Side-chain swaps in a minibinder against a bacterial sulfite oxidase-like oxidoreductase

The binder covers a surface of this bacterial sulfite oxidase-like oxidoreductase that is built mostly from loops, with some strand and helix. Tryptophans, tyrosines and leucines lie there among polar side chains and backbone groups.

Target sequence: MKKLVSKDVLRENRLPPGQRGVEELPVLDLGKAEEIKKETWTLEISGLVENPVKISFKDLLALPQSQLKADIHCVTTWSKLDTYWEGVQTAELIKLAKPLSSAAFVLAWSEDGYSTALPLADFSKEDSLTAHKYAGEDLPHRYGGPVRLLVPSLYFWKSAKWLKKLEFLEKDRKGYWEERGYHAHGDPWTEERYGT

Starting binder, 77 residues: QPLTRRERLRRLTNELKDLFMRIFEFREKYDKEAGDRFFAVVKTDINEAAEIVREYIRDNGLEQYLDELDEIVARYQ

Predicted complex (target, then binder):
Amino acid sequence: MKKLVSKDVLRENRLPPGQRGVEELPVLDLGKAEEIKKETWTLEISGLVENPVKISFKDLLALPQSQLKADIHCVTTWSKLDTYWEGVQTAELIKLAKPLSSAAFVLAWSEDGYSTALPLADFSKEDSLTAHKYAGEDLPHRYGGPVRLLVPSLYFWKSAKWLKKLEFLEKDRKGYWEERGYHAHGDPWTEERYGT
Amino acid sequence: QPLTRRERLRRLTNELKDLFMRIFEFREKYDKEAGDRFFAVVKTDINEAAEIVREYIRDNGLEQYLDELDEIVARYQ
Repeated sequence: MKKLVSKDVLRENRLPPGQRGVEELPVLDLGKAEEIKKETWTLEISGLVENPVKISFKDLLALPQSQLKADIHCVTTWSKLDTYWEGVQTAELIKLAKPLSSAAFVLAWSEDGYSTALPLADFSKEDSLTAHKYAGEDLPHRYGGPVRLLVPSLYFWKSAKWLKKLEFLEKDRKGYWEERGYHAHGDPWTEERYGT
Repeated sequence: QPLTRRERLRRLTNELKDLFMRIFEFREKYDKEAGDRFFAVVKTDINEAAEIVREYIRDNGLEQYLDELDEIVARYQ
């Protein structure tokens, strides 16, 4: 099993501008997510790809697994240092789906109707996962189980909970928080909190 | 250098968003009704947006946030 350490963990100062450390991973729930059983969970990958696929939880577990140590940064100013995740690197999903050369963004969809888009370059980083374990246990529903997107390089709202679908796009498309005035990219280290 | 009126409004808007989202995070739940009301007006009627936050604080017994709200509003008047 591959062991990964996110870039931010290795920084001399691990707190991005305007961030404070917290002891536990906070939860913000939109209040609509029903529990999703592993046995019925699927992930659809579509859009600008050569090989559209729909994979089950069993299919996900058959892919190469990675363990990740990462720091998590939220736009609401908290950071949880030293988080531990297990899952499938997004690069493995890219190998399956084979995005077209015109693909530049990924729109992630959650079971509760939440969506967020991010550049393909951030989606494809070595430390980006489809995570199904947190701190050595199955990912709890409140943290986005059974599977969530994890993109430690961006603010945490880009790490979509209850992951249902990944859609590859040529151009950026606003998701839930982007429509509400949050930044299109969300880089914590340049403090990309808000849009224009 | 003094802030322009446009920059003051932008900063006030952002600070109100930050405060309201921190309140929801404290409660561990986004209140969709209150949130939708707030985001519908925050760019176009900042005074109404601030009053939505104030009403929410009072209605939910969260008075520990009132001083911070008042300070934010006063900072940009």

All structures and binding outcomes here come from computed models of the complex, not from measurement. Each mutant is made from the best design so far, called the parent, and compared with it. Swaps carry forward only when a mutant becomes the parent.

1. Q: Binder Phe24, in helix 1, grazes target Leu28, while Lys32, in helix 2, has no steady contact. Could tyrosine in place of Phe24, with isoleucine in place of Lys32, weaken the interaction? A: Yes, it is predicted to weaken. The mutant cannot be placed reliably on the target, and neither swap can be blamed alone.

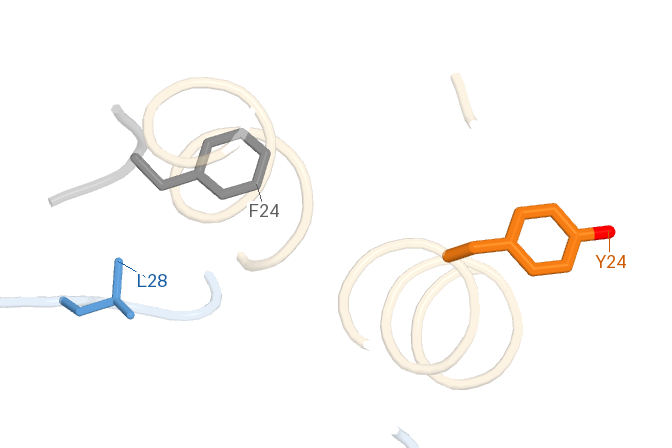
Tyrosine in place of Phe24 and isoleucine in place of Lys32, overlaid on the parent's pose near target Leu28, with old side chains gray, new ones orange and target residues blue. In every panel, a dashed line is a polar contact in that particular model; a bond that most other predictions lack is treated as absent in the text.

2. Q: Binder Asp36, in helix 2, just reaches target Arg180. True or false: tryptophan in its place would cost some binding. A: True, by prediction. No dependable pose emerges; a bulky, neutral ring may suit the nearby arginine less than an acid does.

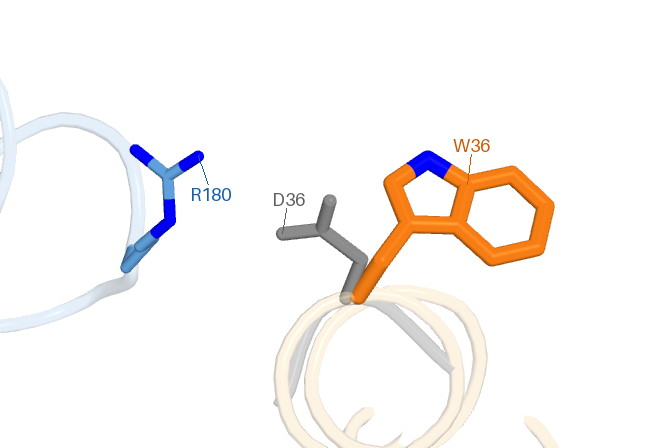
Tryptophan in place of Asp36, overlaid on the parent's pose near target Arg180.

3. Q: Binder Asn14, in helix 1, rests against target Tyr194 and makes a backbone hydrogen bond to it. Does tyrosine in its place make a weaker or stronger partner? A: Weaker, in the model. The binder's placement becomes uncertain, perhaps because the ring is too large here.

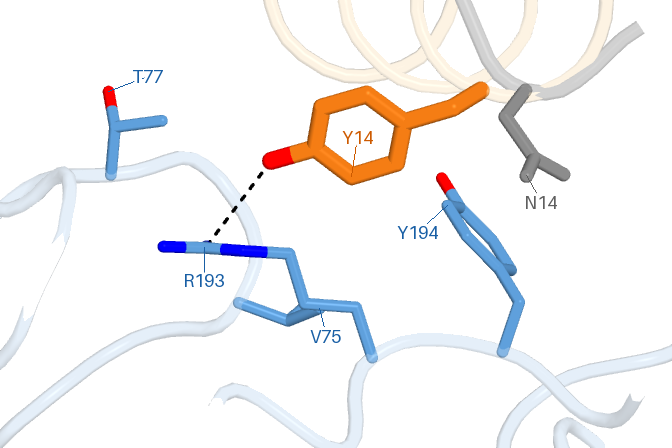
Tyrosine in place of Asn14, with target Val75, Thr77, Arg193 and Tyr194.

4. Q: Binder Asp18, in helix 1, hydrogen-bonds to target Tyr194. What is the binding outcome of serine in its place? A: A predicted reduction. The complex is left unsettled, and serine may be too short to keep that bond.

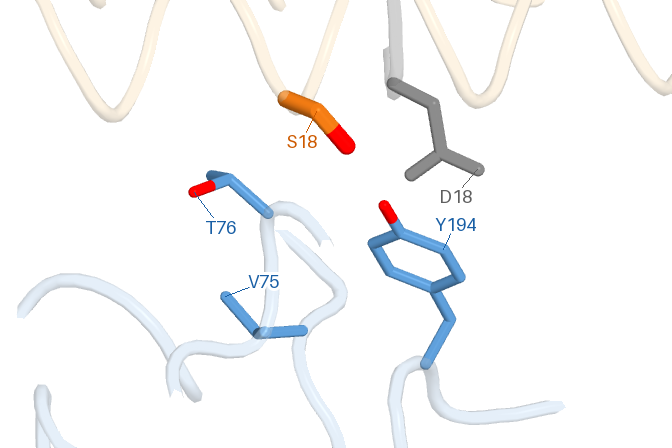
Serine in place of Asp18, with target Val75, Thr76 and Tyr194.

5. Q: Binder Lys17, in helix 1, lies against target Tyr194. With arginine in its place, does the mutant bind less or more avidly? A: More avidly, by prediction, and it becomes the parent. Arg17 leans on target Tyr182, whose ring may suit its flat, charged tip.

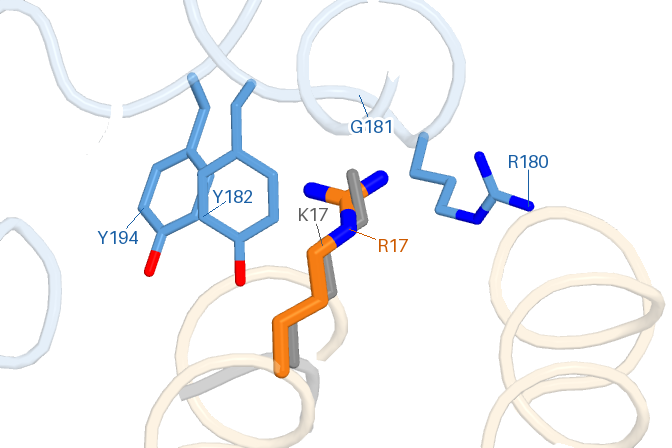
Arginine in place of Lys17, with target Arg180, Gly181, Tyr182 and Tyr194.

6. Q: Binder Asn14 still has its contact and backbone hydrogen bond with target Tyr194. Does valine in its place damage the interface? A: Yes, binding is expected to suffer. No clear pose results, possibly because valine is nonpolar and branches close to the backbone, which helices tend to disfavor.

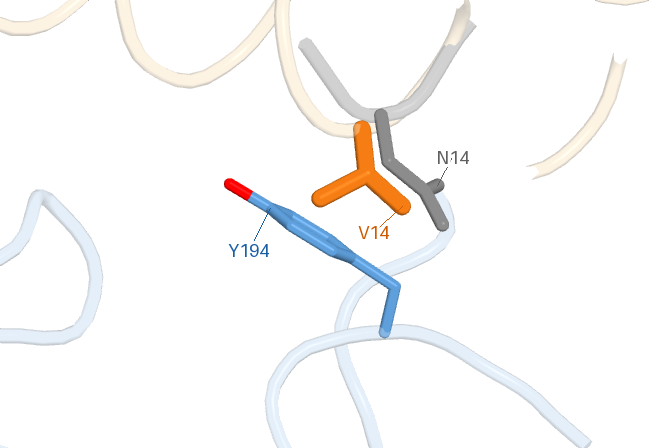
Valine in place of Asn14, with target Tyr194.

7. Q: Binder Glu25, in helix 1, touches target Leu28 and Thr76 and hydrogen-bonds to Thr76 and Trp78. Binder Glu28, in a loop, brushes target Val27 and Asp29. Could alanine in place of Glu25, with aspartate in place of Glu28, weaken the interaction? A: Yes, modelled binding weakens. The pose is uncertain; losing Glu25's contacts is a plausible cause, though the swaps are not tested separately.

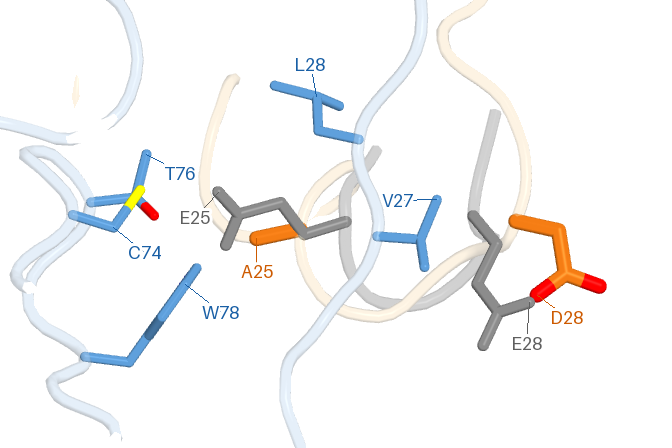
Alanine in place of Glu25 and aspartate in place of Glu28, with target Val27, Leu28, Thr76 and Trp78.

8. Q: Binder Asp18 now only skims target Val75, Thr76, Thr77 and Tyr194. True or false: leucine in its place would cost some binding. A: False; predicted binding gains greatly, and this becomes the parent. Leu18 settles against target Thr76 and Thr77, probably suiting their methyl groups. Elsewhere, binder Arg17 gains a hydrogen bond to the backbone of target Arg180, and binder Asp36 gains a salt bridge with that same arginine.

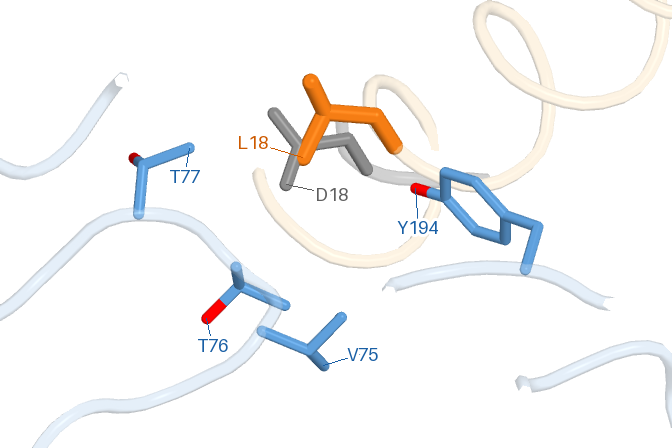
Leucine in place of Asp18, with target Val75, Thr76, Thr77 and Tyr194.

9. Q: Binder Asn14 sits against target Tyr194. Does glutamate in its place make a weaker or stronger partner? A: Far weaker, in the model. Glu14 still touches Tyr194, but binder Arg17 loses its contact with target Tyr182. The new acid, one helical turn away, may draw the arginine aside.

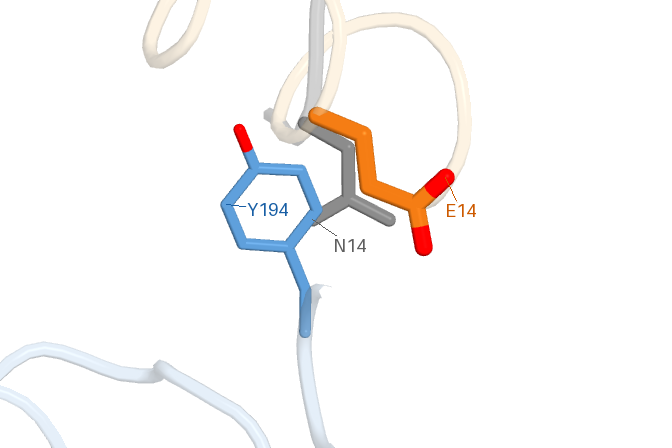
Glutamate in place of Asn14, with target Tyr194.

10. Q: Binder Phe39, in helix 2, nestles against target Trp177, Arg180 and Tyr182. What is the outcome of leucine in its place? A: A large reduction in predicted binding. No trustworthy pose remains, suggesting that this aromatic patch needs a broad ring as well as nonpolar character.

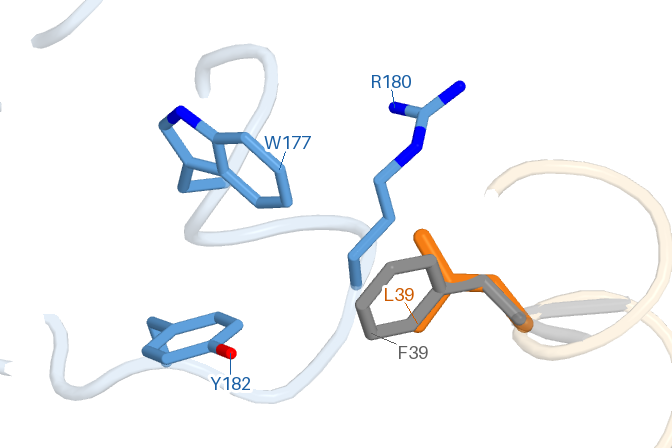
Leucine in place of Phe39, overlaid on the parent's pose near target Trp177, Arg180 and Tyr182.

11. Q: Binder Ile46, in helix 3, makes no lasting contact with the target. With proline in its place, does the mutant bind less or more avidly? A: More avidly, as computed, and it becomes the parent. Pro46 has no lasting contact either, so the contacts do not explain the gain.

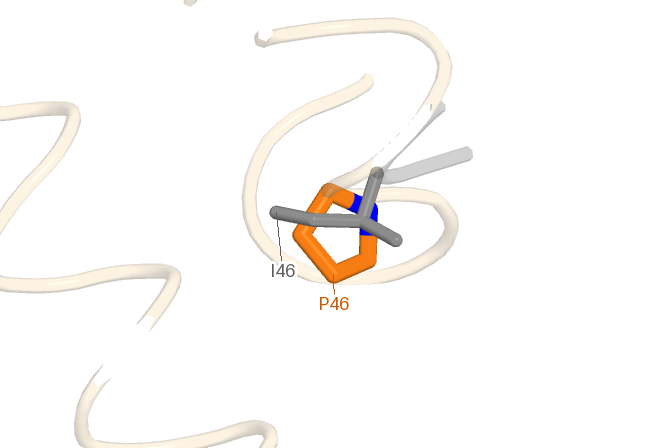
Proline in place of Ile46, with no target residue close enough to draw.

12. Q: Binder Ala74, in helix 4, has no steady partner on the target. Does glutamate in its place damage the interface? A: No, predicted binding holds about level, and the parent stays. Glu74 also lacks a partner, which probably accounts for the tolerance.

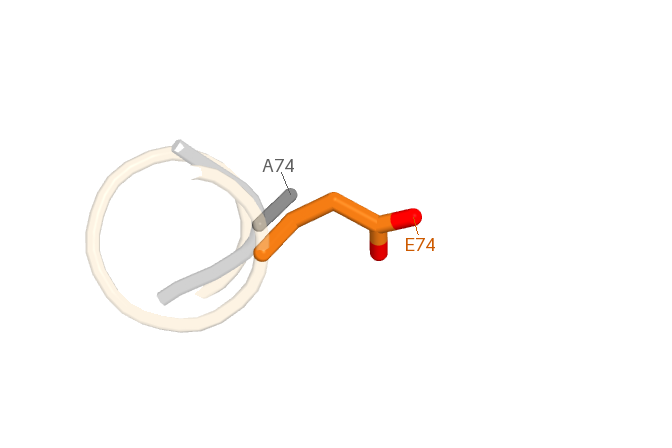
Glutamate in place of Ala74, with no target residue close enough to draw.

13. Q: Binder Arg17 hydrogen-bonds to the backbone of target Arg180 and touches Gly181, Tyr182 and Tyr194. Could aspartate in its place weaken the interaction? A: Yes, it is predicted to weaken sharply. Asp17 touches both tyrosines and hydrogen-bonds to Tyr182, but the backbone bond is gone, and binder Tyr30 loses contact with target Leu28. A short acid probably cannot replace arginine's reach and hydrogen-bond donors.

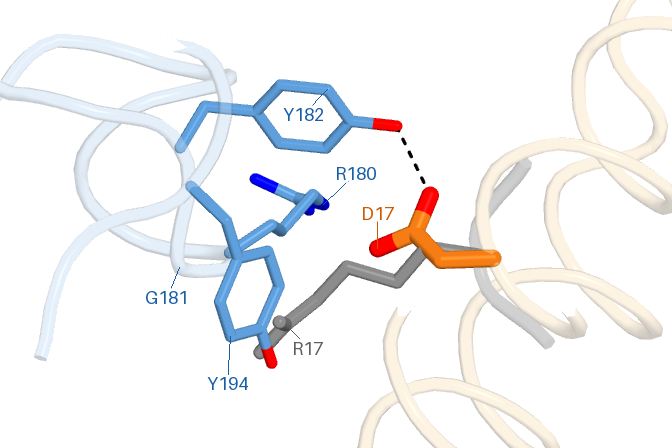
Aspartate in place of Arg17, with target Arg180, Gly181, Tyr182 and Tyr194.

14. Q: Binder Glu28 lightly brushes target Val27 and Asp29. True or false: glutamine in its place would cost some binding. A: False; modelled binding is about the same, and the parent stays. Gln28 keeps both glancing contacts, so the charge seems to matter little.

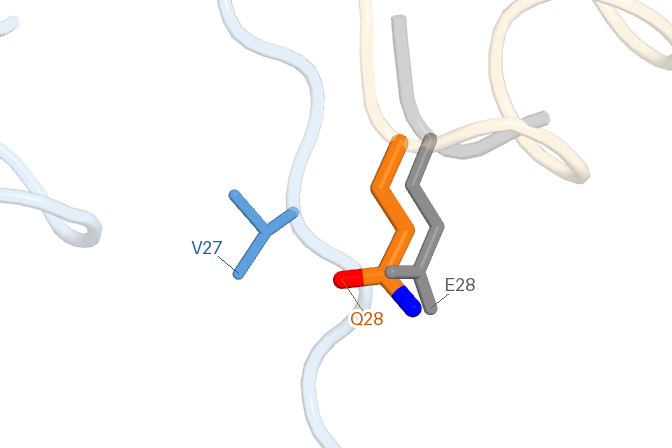
Glutamine in place of Glu28, with target Val27.

15. Q: Binder Arg17 spans target Gly181, Tyr182 and Tyr194 and bonds to the Arg180 backbone. Does lysine in its place make a weaker or stronger partner? A: Weaker, by prediction. Lys17 keeps only the Tyr194 contact, suggesting that positive charge alone is not enough.

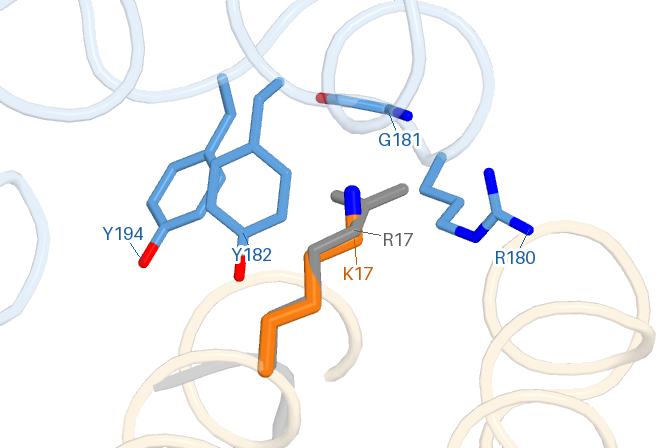
Lysine in place of Arg17, with target Arg180, Gly181, Tyr182 and Tyr194.

16. Q: Binder Thr13, in helix 1, has no consistent contact, while Glu25 touches target Leu28 and Thr76 and hydrogen-bonds to the latter. What is the outcome of alanine in place of Thr13 with phenylalanine in place of Glu25? A: A predicted improvement, and both swaps carry forward. Ala13 makes no steady contact, while Phe25 fits against target Pro26, Leu28, Cys74, Thr76 and Trp78. Covering this largely nonpolar patch may outweigh the lost hydrogen bond, but neither swap is tested alone.

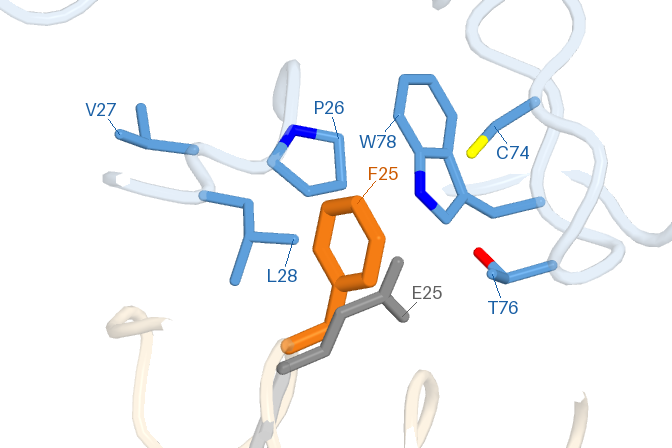
Phenylalanine in place of Glu25, with target Pro26, Leu28, Cys74, Thr76 and Trp78.

17. Q: Binder Tyr30, in a loop, rests on target Leu28, Leu30 and Trp177, and its backbone hydrogen-bonds to that of Asp29. Binder Phe39 meets target Trp177, Arg180 and Tyr182. With leucine in place of Tyr30 and glutamate in place of Phe39, does the mutant bind less or more avidly? A: Far less avidly, as computed. The model finds no convincing arrangement, plausibly because both rings beside target Trp177 are gone, though each swap's share is unknown.

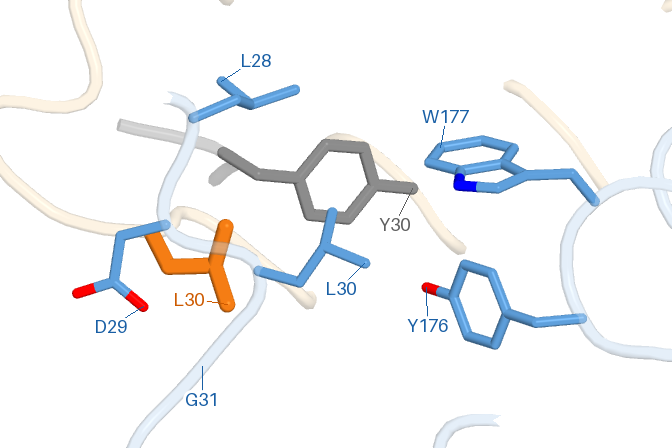
Leucine in place of Tyr30, overlaid on the parent's pose near target Leu28, Asp29, Leu30 and Trp177.

The best design is mutant 16, which is predicted to bind far better than the start. It carries alanine in place of Thr13, arginine in place of Lys17, leucine in place of Asp18, phenylalanine in place of Glu25 and proline in place of Ile46.

Final binder: QPLTRRERLRRLANELRLLFMRIFFFREKYDKEAGDRFFAVVKTDPNEAAEIVREYIRDNGLEQYLDELDEIVARYQ

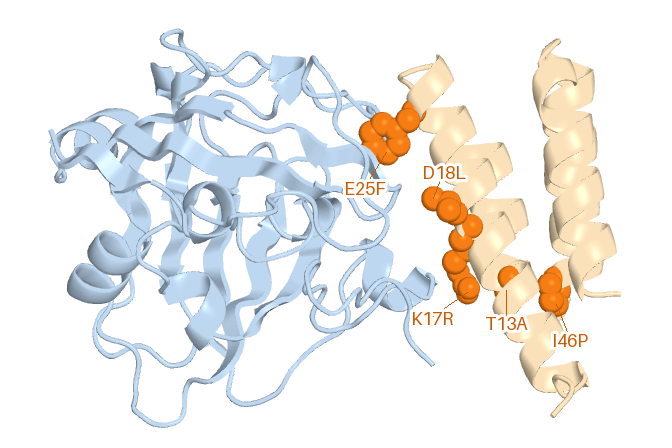
The whole final complex, with the target pale blue, the binder pale orange and side chains that differ from the start as orange spheres.

Against this target, the predictions favor broad nonpolar contact supported by a few hydrogen bonds. On binder helix 1, that means leucine at 18 against target Thr76 and Thr77, and probably phenylalanine at 25 on the patch around target Leu28 and Trp78. Binder Met21, never varied, lies between them on target Thr76 and Trp177. The predictions also favor an aromatic ring at binder position 39 and, less certainly, at 30, both meeting target Trp177.

For the polar positions, they favor arginine at binder position 17, reaching target Tyr182 and the Arg180 backbone, asparagine at 14 beside target Tyr194, and aspartate at 36 opposite target Arg180. They most strongly disfavor glutamate at 14, aspartate at 17 and loss of the ring at 39. They also count against tyrosine or valine at 14, lysine at 17, serine or aspartate at 18 and tryptophan at 36.